Editing an antibody against an ArsR/SmtB family transcription factor

The target was an ArsR/SmtB family transcription factor from Oceanobacillus.

Target sequence: MRIYTIVSNIRFMEGKELDRVFYALSDSKRRSIIEMLSEKEMTVSQIANSFSISLVGVSKHIKVLEHAGLIEVLRIGRVKQCRLNGPKFKRSLKWMNTYGTVWRASEKRLELELQKSKKKE

Starting antibody Fv, numbered sequentially along its heavy (H:) and light (L:) chains: VH: EVQLVESGGGLVQPGGSLRLSCAASGYTAKFSTINWVRQAPGKGLEWMGWINTYSGDTIYADSVKGRFTFSLDTSKSTAYLQMNSLRAEDTAVYYCARVDIVYQRRYWGQGTLVTVSS VL: DIQMTQSPSSLSASVGDRVTITCKASQNILNDLAWYQQKPGKAPKALIYSASNLQSGVPYRFSGSGSGTDFTLTISSLQPEDFATYYCQQTLNRPFTFGQGTKVEIK

Co-folded model of the target and the binder:
């Protein structure tokens, strides 16, 4: 089975866009923010109350997530309301799911070839 | 329903140490903080700091920084407040308060009295 | 530190009265304000979060309003069980300071 054949029919997001997503997800605080927002919309200040870093520091993390398109920020007066961008998040994982699936298929084929060799002996 | 029970209060001499417990029961959210709040007799409420129940991070108010330490035993669903170098002005009822960060729910224990006197 | 100033320090009211308590912040705290009720010898009980949201199990006669620096707790028709001390707390930035309290007494 060739990896090119499996991947050639799959549309991934653009490379720079995907780079921003992986960068955004490389921090444990930002991953926690994603998890919180998967349950409910929250204000930036509510999110910040779960971290030991400053509100300004949390706001910078929020901007990284927003720049990657993983969350949306709505301004309601002076209050900033955050919510998860579910469709963008799903598309972001497509690259990992695709190559994870290819890898498991390759491992399974090798196992079957090794089993066939033992039986012919 | 979340329930919080403080224990470990009592009489202690100035300069002494005491450890308070805050035991939680019932369903608790993953993203929460345990806040310690004290109330001197006849006075208002003073926020002392918090411990984050999922990361273990702590924040201390200046009045207690260096003398008090927050910790967790997640296996017992219990938070601890270690108080050292106690002073007369530390005499208060000590409360733990749990804040559910996502849903903004706040729960208080019933408090435990600490008296610091000769 | 953000200072929270409550007014009045105490008030006397009758059952059925409309009661209004104010809380002023020394700087803009958005809507990050909580209200608590404390009866003598008891722990505080949460009433309001984010200035105006009622916590589950709190009677609808309690309401909160305001944003920025000026906030109000209103009890629309005072009941016998509402005689207590009320505290506000700002929840924007550490330390999460409380107001000095407002005692509501029987007239």
């Amino acid at each position: 089975m060739r990896i090119y054949t499996i991947v050639s029919n799959i549309r991934f997001m653009e490379g720079k866009e995907l780079d921003r997503v992986f960068y955004a997800l490389s921090d444990s605080k930002r991953r926690s923010i994603i998890e919180m927002l998967s349950e409910k919309e929250m204000t930036v200040s509510q999110i910040a109350n779960s971290f030991s870093i400053s509100l300004v520091g949390v706001s910078k993390h929020i901007k990284v997530l927003e720049h990657a398109g993983l969350i949306e920020v709505l301004r309601i007066g002076r209050v900033k309301q955050c919510r998860l961008n579910g469709p963008k998040f799903k598309r972001s994982l497509k690259w990992m799911n695709t190559y994870g699936t290819v890898w498991r298929a390759s491992e399974k084929r090798l196992e079957l070839e090794l089993q066939k060799s033992k039986k012919k002996e | 329903e979340v329930q919080l029970v403080e224990s470990g209060g009592g009489l202690v001499q100035p300069g002494g140490s005491l450890r308070l417990s805050c035991a939680a029961s019932g369903y608790t959210a993953k993203f929460s903080t345990i806040n310690w709040v004290r109330q001197a007799p006849g006075k208002g409420l003073e926020w002392m700091g918090w411990i984050n129940t999922y990361s273990g991070d702590t924040i201390y108010a200046d009045s207690v920084k260096g003398r008090f330490t927050f910790s967790l035993d997640t296996s017992k669903s219990t938070a601890y407040l270690q108080m050292n170098s106690l002073r007369a002005e530390d005499t208060a009822v000590y409360y733990c308060a749990r804040v559910d960060i996502v849903y903004q729910r706040r729960y208080w224990g019933q408090g435990t009295l600490v008296t610091v006197s000769s | 530190d953000i200072q929270m100033t409550q007014s009045p320090s105490s008030l006397s009211a009758s059952v059925g009265d409309r009661v209004t308590i104010t809380c002023k912040a020394s700087q803009n705290i958005l809507n990050d304000l909580a209200w608590y009720q404390q009866k003598p010898g008891k722990a505080p009980k949460a009433l309001i979060y984010s200035a105006s949201n009622l916590q589950s199990g709190v009677p609808y006669r309690f309401s909160g309003s305001g944003s920025g620096t000026d906030f109000t707790l209103t009890i629309s028709s005072l009941q016998p069980e509402d005689f207590a001390t009320y505290y506000c707390q700002q929840t924007l930035n550490r330390p999460f300071t409380f107001g000095q309290g407002t005692k509501v007494e029987i007239k």

All structures, and all verdicts on binding, were computed rather than measured.

The first variant was H:W50Y/L:R94Y. H:Trp50 lay against the target's Phe51 and Ser52, and L:Arg94 hydrogen-bonded to the target backbone from Phe51 to Ile53. The pair was predicted to be severely damaging. No reliable binding mode emerged, perhaps because tyrosine reproduces neither tryptophan's broad face nor arginine's several hydrogen-bond donors.

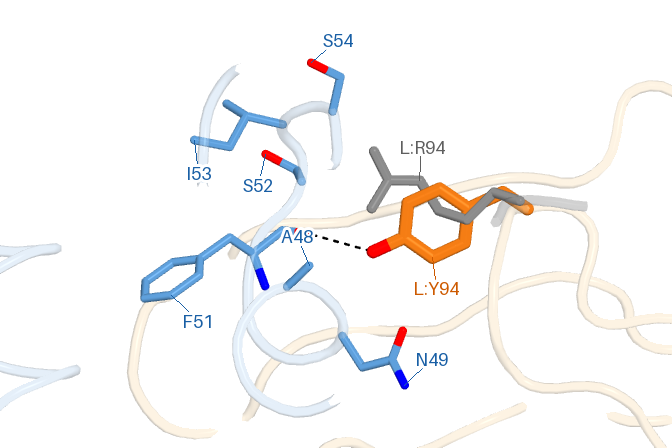
L:R94Y near Phe51, Ser52 and Ile53, with the old side chain gray, the new one orange and target residues blue. Here and below, any dashes link polar atoms that lie close in one sampled model; the text goes by what most predictions agree on, which may be fewer bonds.

In H:Y54W/H:Y103R, the first tyrosine had only grazed the target's Ser32, while the second rested on Lys40. This variant scored above the starting design and became the running best. H:Trp54 reached Met36 and Ser50, and H:Arg103 formed a salt bridge with Glu39. Added packing, charge pairing or both could have helped.

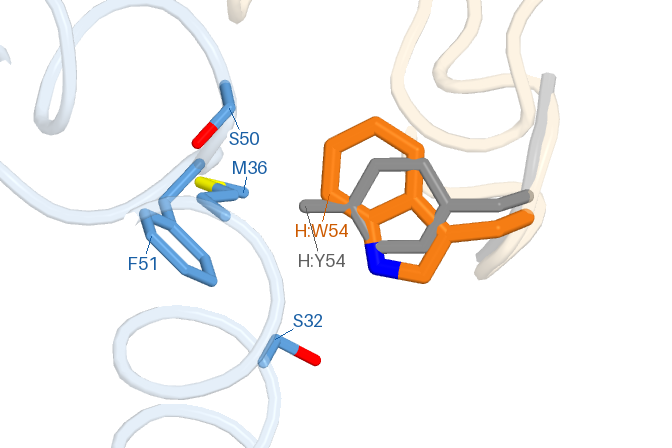
H:Y54W with the target's Ser32, Met36, Ser50 and Phe51.

H:S55E/L:F96W replaced a serine with no lasting target contact and a phenylalanine that by then merely brushed Asn49. The edits were predicted to be advantageous and were carried forward. H:Glu55 paired with Lys29 and lay against Phe51, while L:Trp96 settled onto Asn49. H:Asp57 also engaged Lys29, and H:Trp54 reached Phe51, gains that apparently outweighed lost heavy-chain packing on Asn49 and Met42.

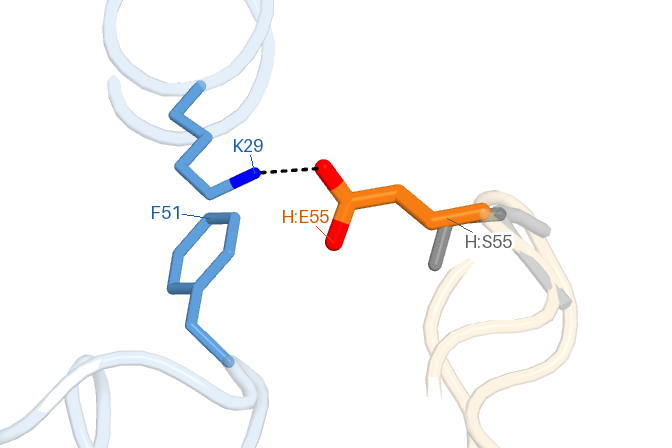
H:S55E with the target's Lys29 and Phe51.

Next came H:W54F/H:I101M/L:L92F. The tryptophan covered Met36, Ser50 and Phe51, the isoleucine touched Ser50, and the leucine skimmed Ser45. Scoring above the running best, this variant took its place. H:Phe54 kept all three partners, and flexible H:Met101 spanned Asn49 and Ser50. L:Phe92 leaned on Ser45 and hydrogen-bonded to Asn49 through its backbone. A closer fit around Asn49 may have helped, though no edit was isolated.

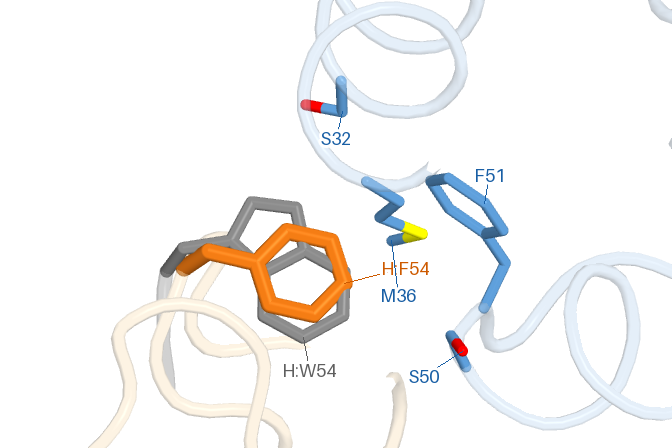
H:W54F with the target's Ser32, Met36, Ser50 and Phe51.

H:T58H/L:F92H altered a threonine at the fringe of Ser52 and the phenylalanine contacting Ser45 and Asn49. The pair was predicted to be tolerated, scoring about level, and the running best stayed. Both histidines made only glancing contacts, suggesting that the interactions of L:Phe92 were not essential.

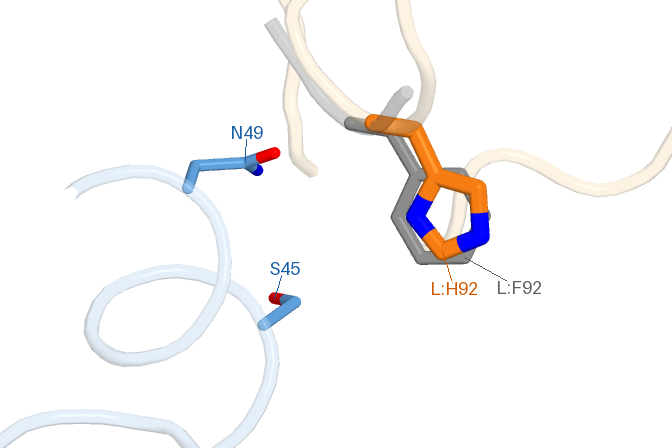
L:F92H with the target's Ser45 and Asn49.

In L:N93D/L:R94L, the asparagine had hardly met Asn49, and the arginine had bonded to the backbone of Phe51, Ser52 and Ile53. The result fell far below the running best. L:Asp93 remained peripheral, and L:Leu94 found no stable partner. Leucine's side chain cannot donate hydrogen bonds, a likely cause, although the added negative charge may also have mattered.

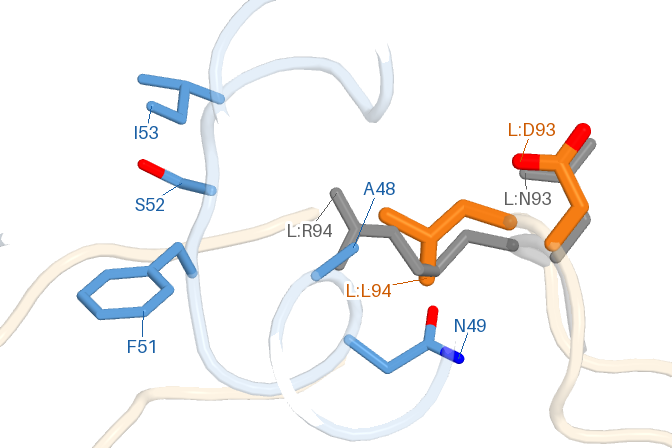
L:R94L and L:N93D near the target's Asn49, Phe51, Ser52 and Ile53.

H:W50T/H:I59Y/H:M101W changed the tryptophan lying across Ser50 to Ser52, the isoleucine on Ser52, and the methionine on Asn49 and Ser50. The predicted damage was large. H:Trp101 kept both partners and added a hydrogen bond to the Asn49 backbone, but H:Thr50 and H:Tyr59 lost hold of the target. Uncovering the Ser52 loop probably cost more than the new bond returned.

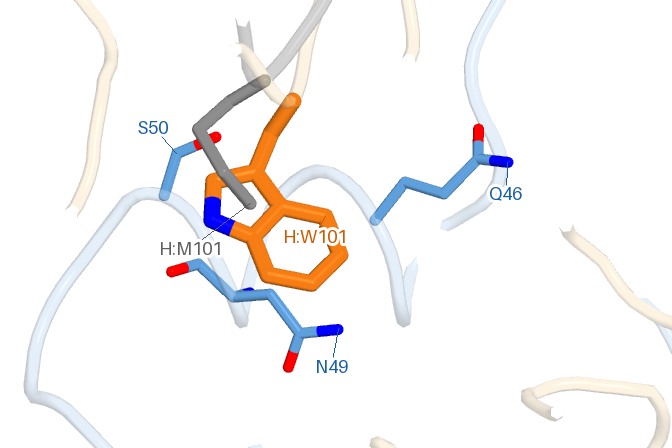
H:M101W with the target's Gln46, Asn49 and Ser50.

H:D57Y/H:I59Y replaced two residues touching Ser52, of which the aspartate also hydrogen-bonded to it and formed a salt bridge with Lys29. This variant scored far below the running best. H:Tyr57 retained only the packing, H:Tyr59 again made no lasting contact, and H:Trp50 slipped off Ser50 and Ser52. The rings seemed to sacrifice polar bonds while disturbing their neighbor.

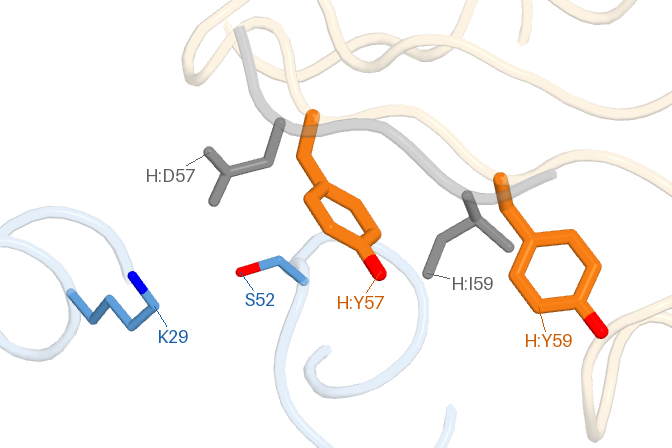
H:D57Y and H:I59Y with the target's Lys29 and Ser52.

For H:K30Y/L:W96L, the original contacts were the lysine's salt bridge and packing with Glu35 and the tryptophan's packing on Asn49. Together the edits were predicted to be very damaging. The complex could not be modelled with confidence, so blaming the lost charge or the smaller side chain remained conjecture.

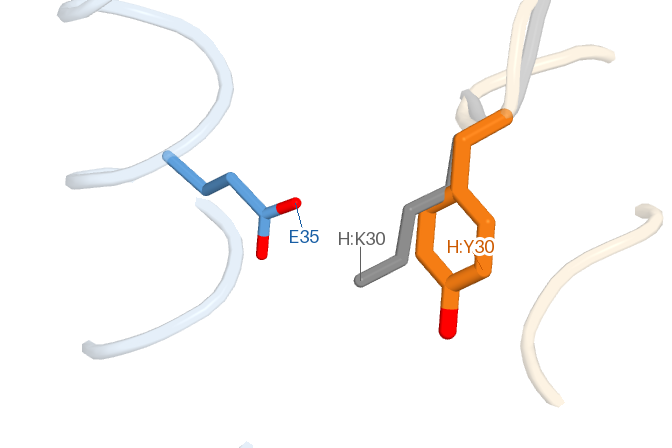
H:K30Y near the target's Glu35, with the variant overlaid on the earlier design's pose.

H:F54S/H:V102P exchanged the ring over Met36, Ser50 and Phe51 and the valine against Met36 and Met42. The variant scored below the running best. H:Pro102 kept both methionines and added Glu39 and Lys40, but H:Ser54 lost contact, and H:Asp57 released Lys29. Serine was probably too small to cover this largely hydrophobic patch.

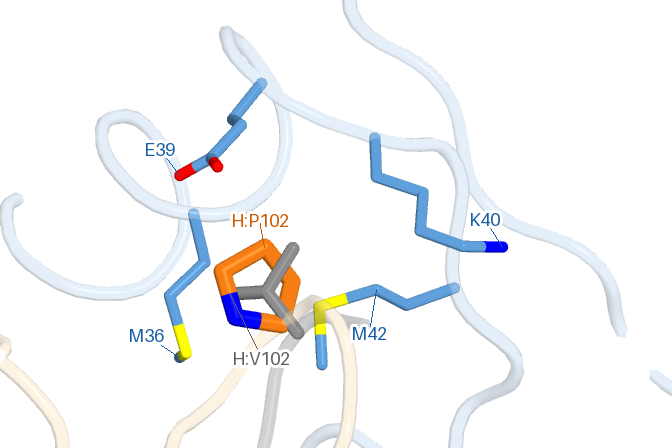
H:V102P with the target's Met36, Glu39, Lys40 and Met42.

In H:N52M/L:T91I, the asparagine had hydrogen-bonded to the Ser50 backbone, and the threonine's own backbone had bonded to Asn49. A large loss of binding was predicted. L:Ile91 preserved its bond, whereas H:Met52 traded its bond for packing on Phe51. H:Glu55 lost both Phe51 and Lys29, so the methionine may have crowded it aside.

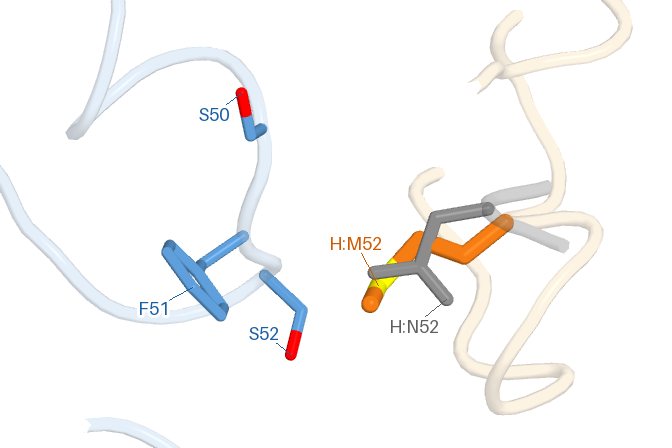
H:N52M with the target's Ser50, Phe51 and Ser52.

H:F31R/H:F54W/L:F92W replaced three phenylalanines, the first on Ser32, Glu35 and Met36, the second on Met36, Ser50 and Phe51, and the third at Ser45 and Asn49. The combination scored far below the running best. H:Arg31 gained a salt bridge to Glu35, and both it and H:Trp54 hydrogen-bonded to Ser32. However, H:Trp54 left Met36, and L:Trp92 lost the Asn49 bond. Since H:Trp54 had served in earlier running bests and L:Phe92 had seemed dispensable, suspicion fell on H:Arg31 or the combined bulk, but the contacts did not settle it.

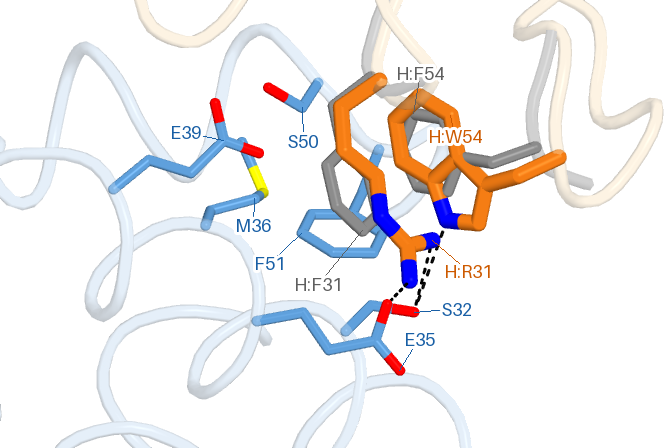
H:F31R and H:F54W near the target's Ser32, Glu35, Met36, Ser50 and Phe51.

H:W50Q/H:E55D altered the tryptophan along Ser50 to Ser52 and the glutamate engaging Lys29 and Phe51. These edits were predicted to be strongly damaging. H:Gln50 only grazed Asn49, and neither H:Asp55 nor H:Asp57 held Lys29. Glutamine presumably lacked the ring's surface, while aspartate, one carbon shorter than glutamate, may have lacked the reach.

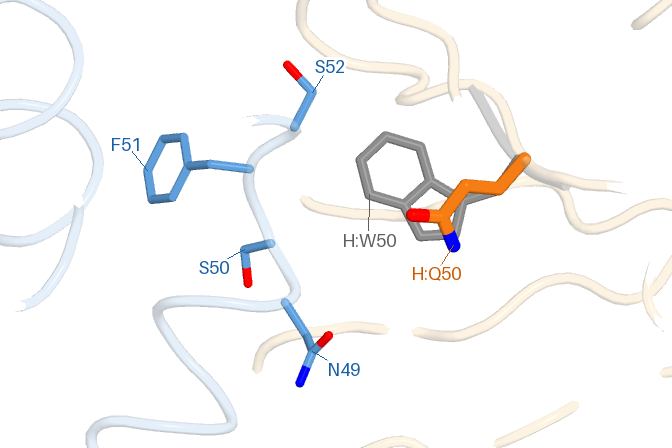
H:W50Q with the target's Asn49, Ser50, Phe51 and Ser52.

H:E55R/H:M101T changed that same glutamate and the methionine over Asn49 and Ser50. The outcome was a score below the running best. H:Arg55 kept Phe51 and hydrogen-bonded to Ser28, but placed a positive charge beside Lys29, which lost both salt bridges. H:Thr101 bonded to Ser50 but left Asn49. Repulsion and reduced packing plausibly outweighed the new hydrogen bonds.

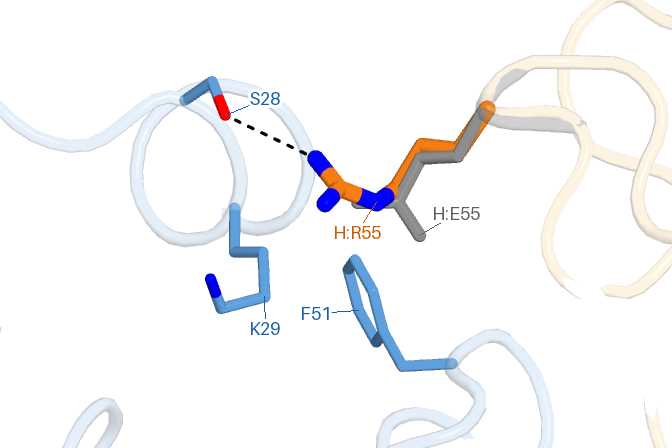
H:E55R with the target's Ser28, Lys29 and Phe51.

The overall best was therefore the fourth variant, carrying H:Y54F/H:S55E/H:I101M/H:Y103R/L:L92F/L:F96W relative to the start. It scored far above the starting design, with a confidently predicted interface.

Final sequence: VH: EVQLVESGGGLVQPGGSLRLSCAASGYTAKFSTINWVRQAPGKGLEWMGWINTFEGDTIYADSVKGRFTFSLDTSKSTAYLQMNSLRAEDTAVYYCARVDMVRQRRYWGQGTLVTVSS VL: DIQMTQSPSSLSASVGDRVTITCKASQNILNDLAWYQQKPGKAPKALIYSASNLQSGVPYRFSGSGSGTDFTLTISSLQPEDFATYYCQQTFNRPWTFGQGTKVEIK

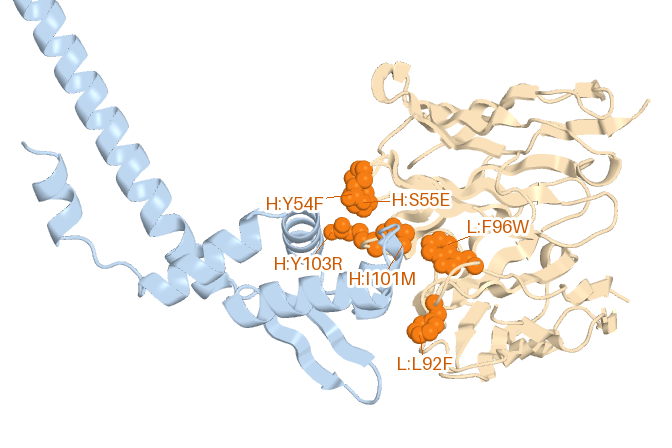
The final complex, with the target pale blue, the binder pale orange and side chains differing from the start as orange spheres.

For this target, the predictions favored a close grip on its Asn49 to Ile53 stretch: H:Trp50 for broad packing, H:Asn52 and L:Arg94 for hydrogen bonds to the backbone, and H:Ile59, H:Met101 and L:Trp96 alongside. Around the target's Met36, they favored aromatic rings at H:31 and H:54. They also favored complementary charges, with H:Glu55 and H:Asp57 facing Lys29, H:Lys30 facing Glu35, and H:Arg103 facing Glu39.

The predictions argued against smaller residues at H:50, a non-aromatic stub at H:54, tyrosine at H:59, positive charge near Lys29, and trading the hydrogen-bond donors for hydrophobic groups. Because every variant combined edits, these preferences remained inferences about individual positions.